The target, the bacterial phosphocarrier protein HPr: MPQALSRTVTIVNRLGLHARAAAKFVKTAGQFSAQTFVSRKGQEVSGVSIMGLMMLAAAPGTQIEIRTLGDDAEAALSALTDLVERKFDED

The starting binder, a nanobody (VHH): QLQLVESGGGLVQAGGSMRLSCAASGTIGDYFMGWHRQAPGKQRELVAKIFGSYTKYDDSVKGRFTISRDNTKNTVYLQMNSLKVEDTAVYYCAADHPYSLEGPYWGQGTQVTVSS

Structure prediction before any mutation:
């Protein structure tokens, strides 16, 4: 059964949601069958679009909401949350 | 650099069972570990993958194949039951770290041949 889950996380890496961070996010999201969406300030983009993620302009200290939908939505959300909290492994 | 070595392949009759092993040169706990296969003339395709408690299987093998791992031995397994001729392929172990743009890393492959 599909589940819709969400979590708000704070961007904590120095460069924010820039091209390499967005690429890591997209790679991680693509490991799961769940659909992934990311929103900031009422704007929602696909979690598998590097350009979409960059358009959110999520600088350090800002919050984004990650939403996952599908049978493995919980696993996807956990992995993506961990990636953000680990500063996209770039700091 | 993570190195992967598959073993356990060979010839087996249809309806039989076989267990593949993939020994890794280092810690695998943070990796997506998986098995892919490539039959002659076909593209390499995902068979099964595992990350923590998460598993995913190709529909053609659900109920027949089981992926598992032993992190203390840095080893991933594929138990294959009720084998069919169409399961004949080279089986590859793969490791892909979710937070790295490098990879995935692949083993050399092990041949599985299912005879009728």

The site was a mostly helical face of HPr, formed by the stretch from R20 to S33 and the one from D72 to D89. The binder's CDR1 and CDR2 sat around target Q31 and F32, while CDR3 ran along target K27 and reached across to D82 and R86. Residues are numbered sequentially along each chain, not by an antibody scheme.

All structures, and all verdicts on whether binding rose, fell or held, came from computation rather than measurement. Each variant was built on and compared with the incumbent, the best design up to that point.

## Variant 1: positions 54 and 97

Y to K at position 54, together with H to E at position 97, was predicted to diminish binding greatly. In CDR2, Y54 had rested against target F32, D72 and A75 and hydrogen-bonded to D72; in CDR3, the H97 backbone had bonded to target K27. The variant could not be placed reliably, and neither edit could be singled out.

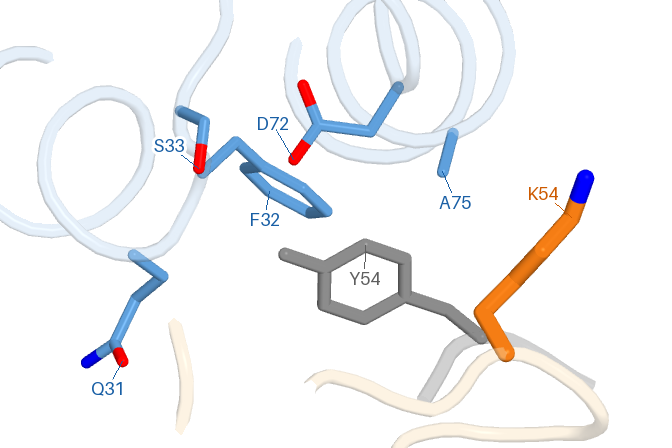
Y to K at position 54, overlaid on the earlier pose, with the old side chain gray, the new one orange and target residues including F32, D72 and A75 blue. In every panel, a dashed line is a polar contact in that particular model; a bond that most other predictions lack is treated as absent in the text.

## Variant 2: positions 49 and 54

With K to Y at position 49 and Y to I at position 54, computed binding fell steeply. Binder K49, in CDR2, had hydrogen-bonded to both backbone and side chain of target Q31. No dependable pose emerged to show which replacement mattered.

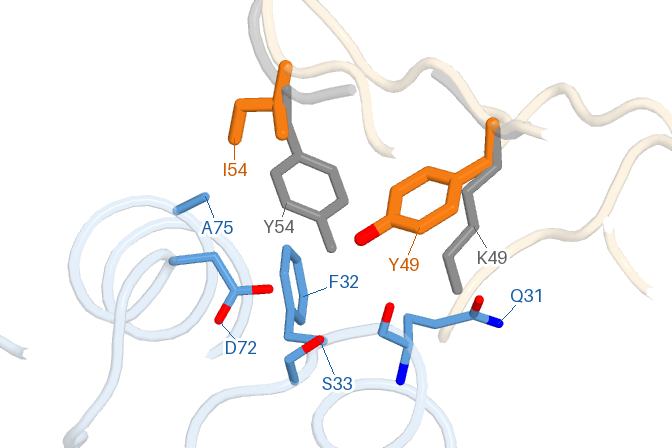
K to Y at position 49 and Y to I at position 54, overlaid on the earlier pose near target Q31, F32 and D72.

## Variant 3: position 52

G to R at position 52 was predicted to boost binding, and this variant became the incumbent. The CDR2 glycine had made no lasting contact, whereas arginine reached target D82 to form a salt bridge. That pairing apparently outweighed any repulsion from nearby target R86.

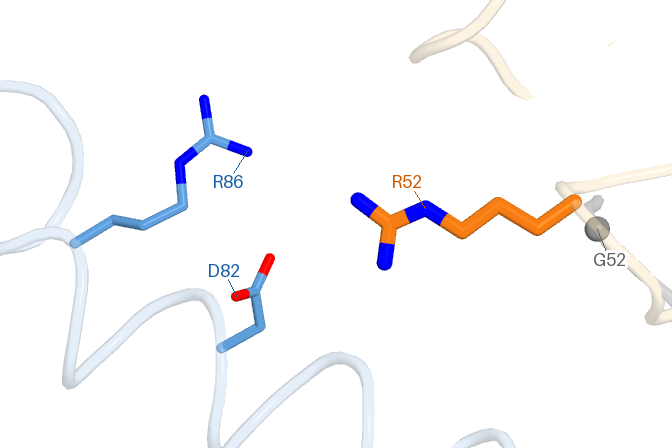
G to R at position 52, with target D82 and R86.

## Variant 4: position 51

Computed binding went up with F to W at position 51, and the edit was kept. Phenylalanine at this CDR2 position had only grazed target A79. Tryptophan settled against both target F32 and A79, its larger ring probably covering more of this nonpolar patch.

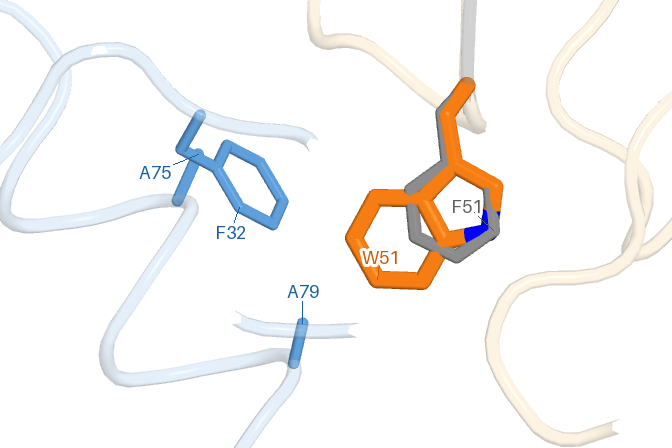
F to W at position 51, with target F32, A75 and A79.

## Variant 5: position 96

D to L at position 96 was predicted to be very damaging. The CDR3 aspartate had made a salt bridge with target K27 and a hydrogen bond to Q31; leucine merely lay against both. Binder Y99 also lost a hydrogen bond to the target A79 backbone, while gaining contact with target D89. In this background, packing seemed a poor trade for the polar bonds.

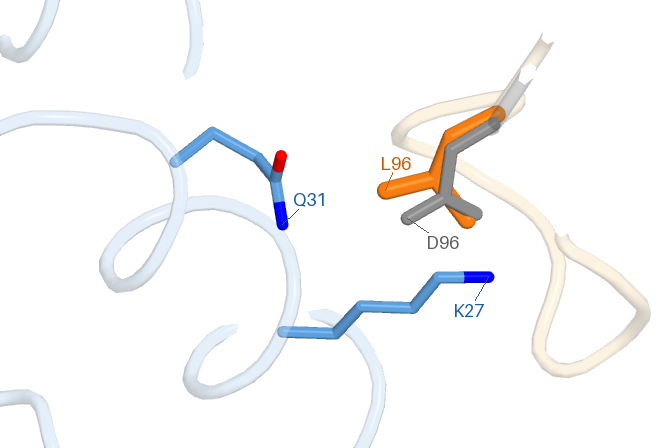
D to L at position 96, with target K27 and Q31.

## Variant 6: position 49

Computed binding went down with K to E at position 49. Glutamate, shorter and unable to donate lysine's hydrogen bonds, scarcely reached target Q31. A salt bridge between binder D30 and target R86 also disappeared, and either loss may have contributed.

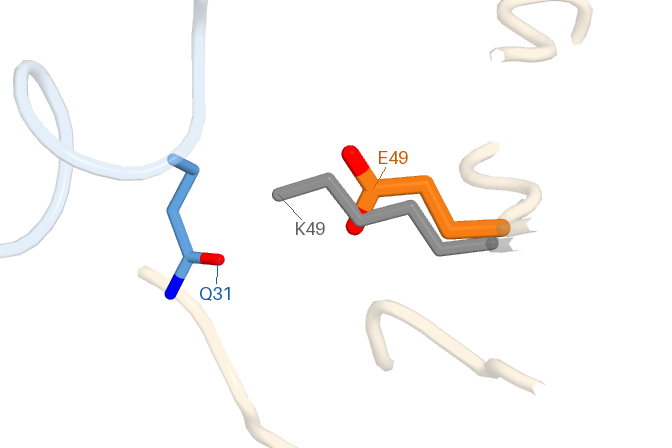
K to E at position 49, with target Q31.

## Variant 7: position 52

R to A at position 52 was predicted to diminish binding sharply. Alanine made no sustained contact, so the salt bridge to target D82 vanished, as did the one from binder D30 to target R86. This suggested that the earlier gain came from arginine itself, rather than from simply replacing a flexible glycine.

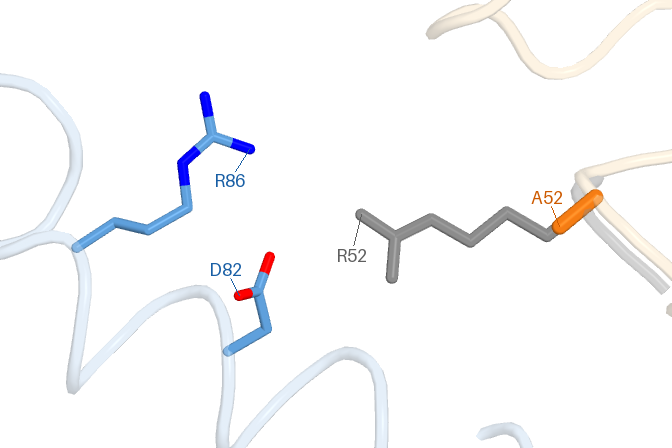
R to A at position 52, with target D82 and R86.

## Variant 8: position 98

P to V at position 98 was predicted to be advantageous and was carried forward. Both residues made the same backbone hydrogen bond from CDR3 to target T28. Elsewhere, binder L101 gained packing against target K27, binder R52 was no longer close to target R86, and binder Y99 lost its bond to target A79. Removing proline's constraint may have let the loop settle differently.

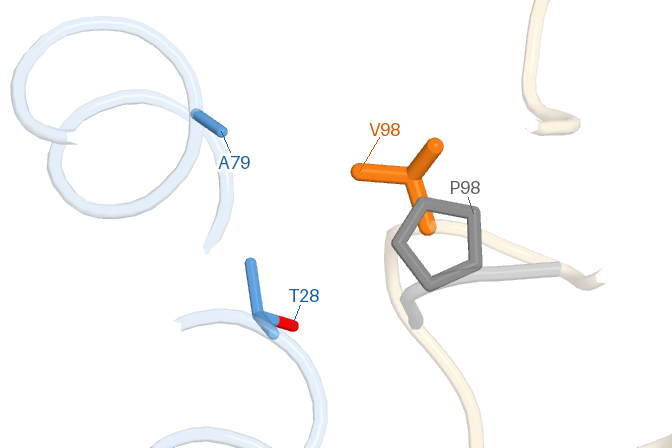
P to V at position 98, with target T28 and A79.

## Variant 9: positions 32 and 96

F to M at position 32, paired with D to L at position 96, raised computed binding, and both entered the incumbent. In CDR1, methionine kept the contact with target F32 but gave up Q31, while binder L96 again traded polar bonds for packing against target K27 and Q31. Binder W51 gained target A75, and the binder H97 backbone bond moved from target K27 to Q31.

The same leucine had been damaging alone, so context evidently mattered. Flexible methionine may have made room for it, but the valine at position 98 had also arrived since then, and methionine was not tested separately.

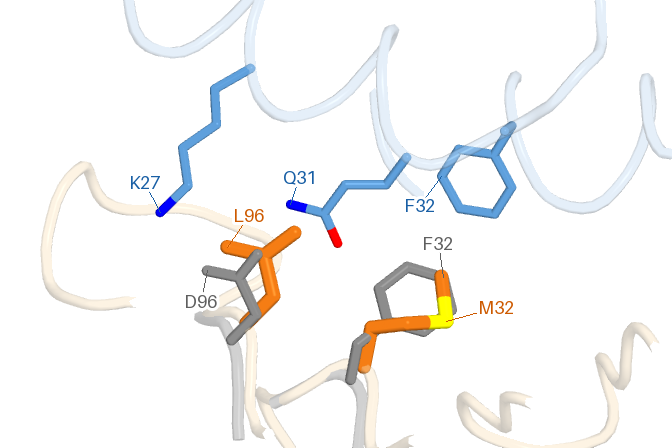
F to M at position 32 and D to L at position 96, with target K27, Q31 and F32.

## Variant 10: position 99

Y to F at position 99 was predicted to be tolerated, with essentially no change, so the incumbent kept tyrosine. Phenylalanine lost the hydrogen bond to target D82 but still lay against D82, L83 and R86, and added A79. Binder W51 lost contact with target A75 and S78. The hydroxyl on this CDR3 ring appeared dispensable.

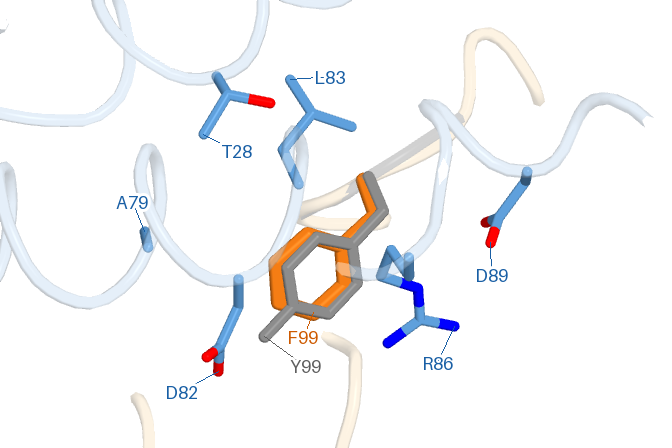
Y to F at position 99, with target A79, D82, L83 and R86.

## Variant 11: position 32

Computed binding dropped heavily with M to P at position 32. Methionine had leaned on target F32, and the proline variant gave no trustworthy pose. Proline restricts the backbone and lacks an amide hydrogen, so it may have distorted CDR1.

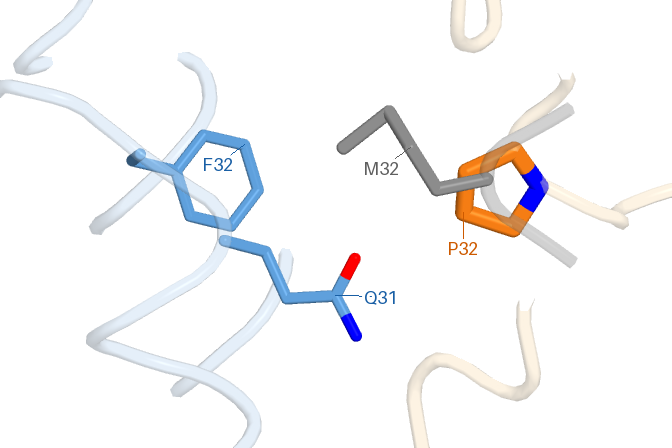
M to P at position 32, with target Q31 and F32.

## Variant 12: position 54

Y to W at position 54 was predicted to be severely damaging. Tryptophan still covered target F32, D72 and A75 but made no hydrogen bond to D72, and binder W51 lost target A75 and S78. The missing hydroxyl, perhaps combined with crowding between two bulky rings, was a plausible cause.

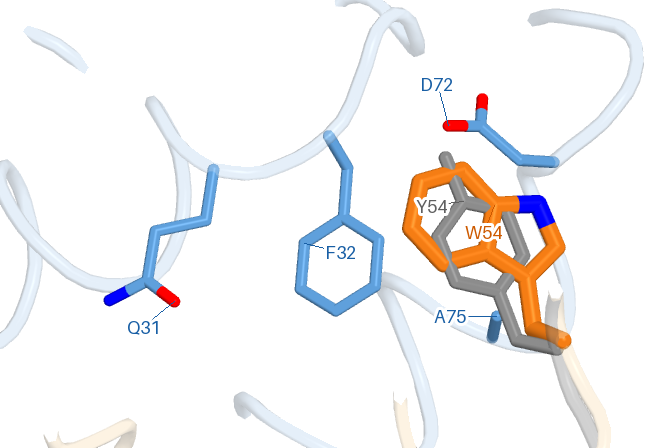
Y to W at position 54, with target F32, D72 and A75.

## Variant 13: position 99

Y to S at position 99 sent computed binding far down. Tyrosine had spanned target D82, L83 and R86; with serine, the binder's placement was uncertain. Since phenylalanine had been tolerated, the large ring was probably what counted.

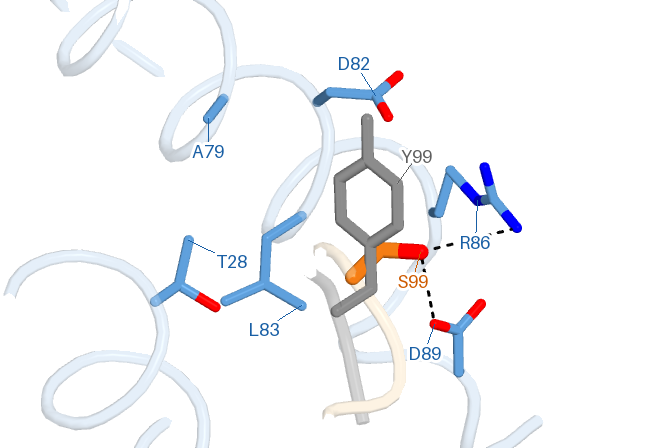
Y to S at position 99, with target D82, L83 and R86.

## Variant 14: positions 32 and 52

Together, M to I at position 32 and R to T at position 52 were predicted to diminish binding greatly. Isoleucine touched target Q31 instead of F32, threonine lost the salt bridge to target D82, and binder W51 came away from target A75, S78 and A79. Losing arginine had been costly before, but the two effects were not separated here.

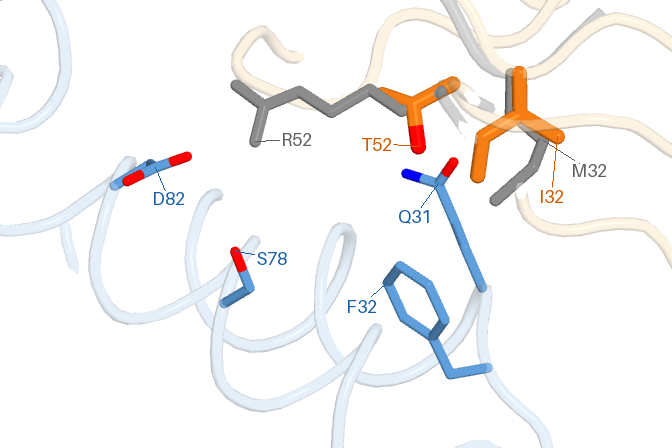
M to I at position 32 and R to T at position 52, with target Q31, F32 and D82.

## Variant 15: position 51

W to M at position 51 brought a large fall in computed binding. Tryptophan had stretched across target F32, A75, S78 and A79, and the variant had no convincing pose. Hydrophobicity alone seemed insufficient without the broad, rigid ring.

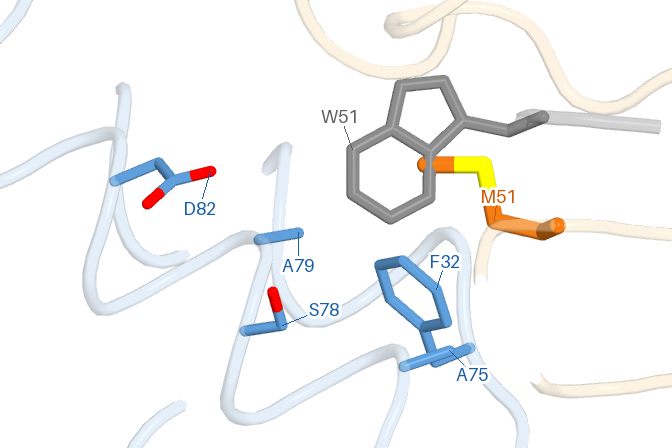
W to M at position 51, with target F32, A75, S78 and A79.

## Variant 16: position 54

Y to K at position 54, this time alone, was predicted to be highly damaging. No reliable pose was found. Although lysine could in principle pair with target D72, charge apparently could not replace a ring lying against target F32 and A75. This edit might by itself have accounted for variant 1.

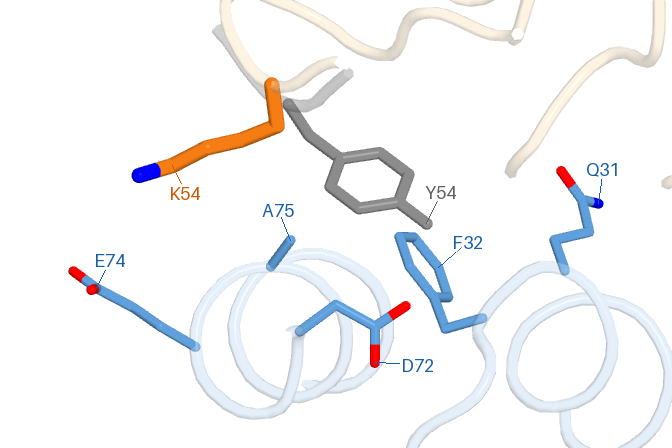
Y to K at position 54, overlaid on the earlier pose near target F32, D72 and A75.

## Variant 17: position 97

Computed binding went down steeply with H to N at position 97. Histidine's backbone had bonded to target Q31, whereas asparagine held no stable contact. Binder L96 and S100 also lost their contacts with target K27, and binder L101 left target A23. Histidine may therefore have supported the shape of CDR3.

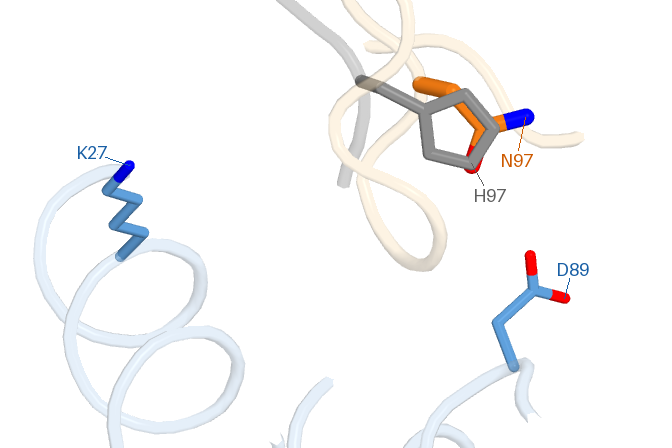
H to N at position 97, with target K27 and D89.

## Variant 18: position 51

W to Y at position 51 was predicted to diminish binding. Tyrosine only brushed target F32 and A79, leaving A75 and S78 behind, although binder L101 gained target R20. The loss was milder than with methionine, suggesting that a smaller aromatic ring did part of tryptophan's job.

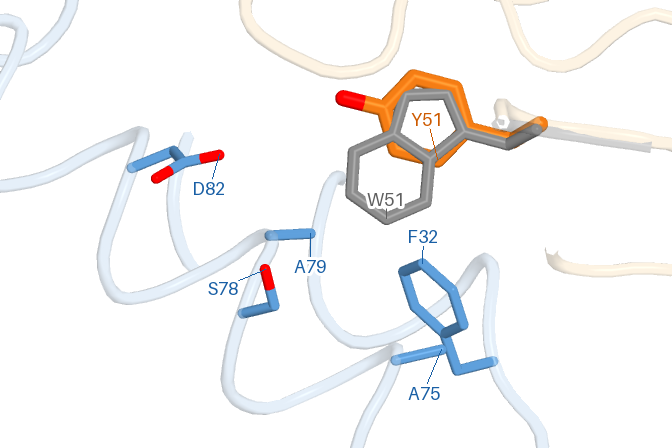
W to Y at position 51, with target F32, A75, S78 and A79.

## Variant 19: position 98

V to Q at position 98 lowered computed binding. Glutamine kept the backbone bond to target T28 and added a hydrogen bond to Q31. However, binder R52 again lay near the like-charged target R86, and binder Y99 lost its seemingly dispensable bond to target D82. These contacts did not clearly explain the decline.

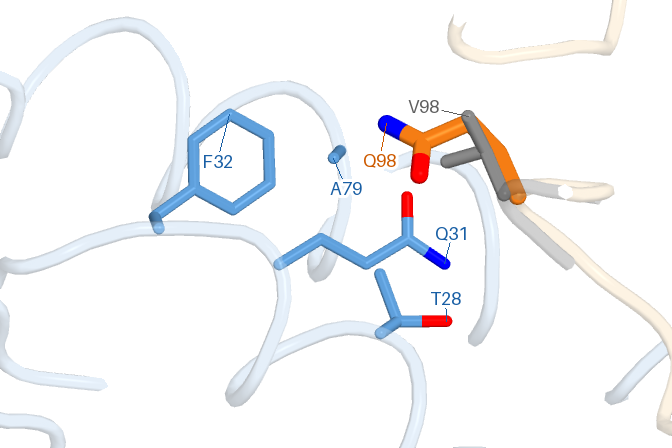
V to Q at position 98, with target T28, Q31, F32 and A79.

## What the predictions favored

The best design was variant 9: QLQLVESGGGLVQAGGSMRLSCAASGTIGDYMMGWHRQAPGKQRELVAKIWRSYTKYDDSVKGRFTISRDNTKNTVYLQMNSLKVEDTAVYYCAALHVYSLEGPYWGQGTQVTVSS

Its predicted binding was far better than that of the start, and its interface was modelled with confidence. It carried F to M at position 32, F to W at position 51, G to R at position 52, D to L at position 96 and P to V at position 98.

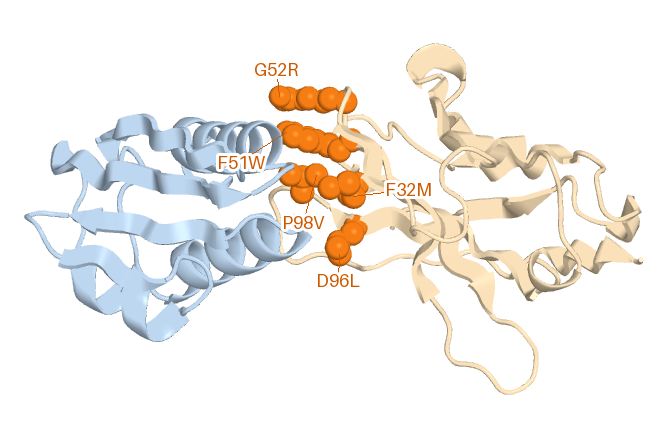
The final complex, with the target pale blue, the binder pale orange and side chains that differ from the start as orange spheres.

In the binder's CDR2, the predictions favored tryptophan at 51 over the target's F32 and A79 patch, arginine at 52 opposite target D82, tyrosine at 54 to pack and bond with target D72, and lysine at 49 as a donor to target Q31. In CDR3, they favored an aromatic ring at 99 against target L83 and R86, with histidine at 97 and valine at 98 in a loop whose backbone bonded to target K27, T28 and Q31. Methionine at 32 and leucine at 96 were favored as a pair, with that valine already present.

The predictions argued against smaller side chains at binder positions 51 and 52, replacing tyrosine at 54 even with a larger ring, and removing the ring at 99. They also disfavored a negative charge at 49, proline at 32, asparagine at 97 and glutamine at 98.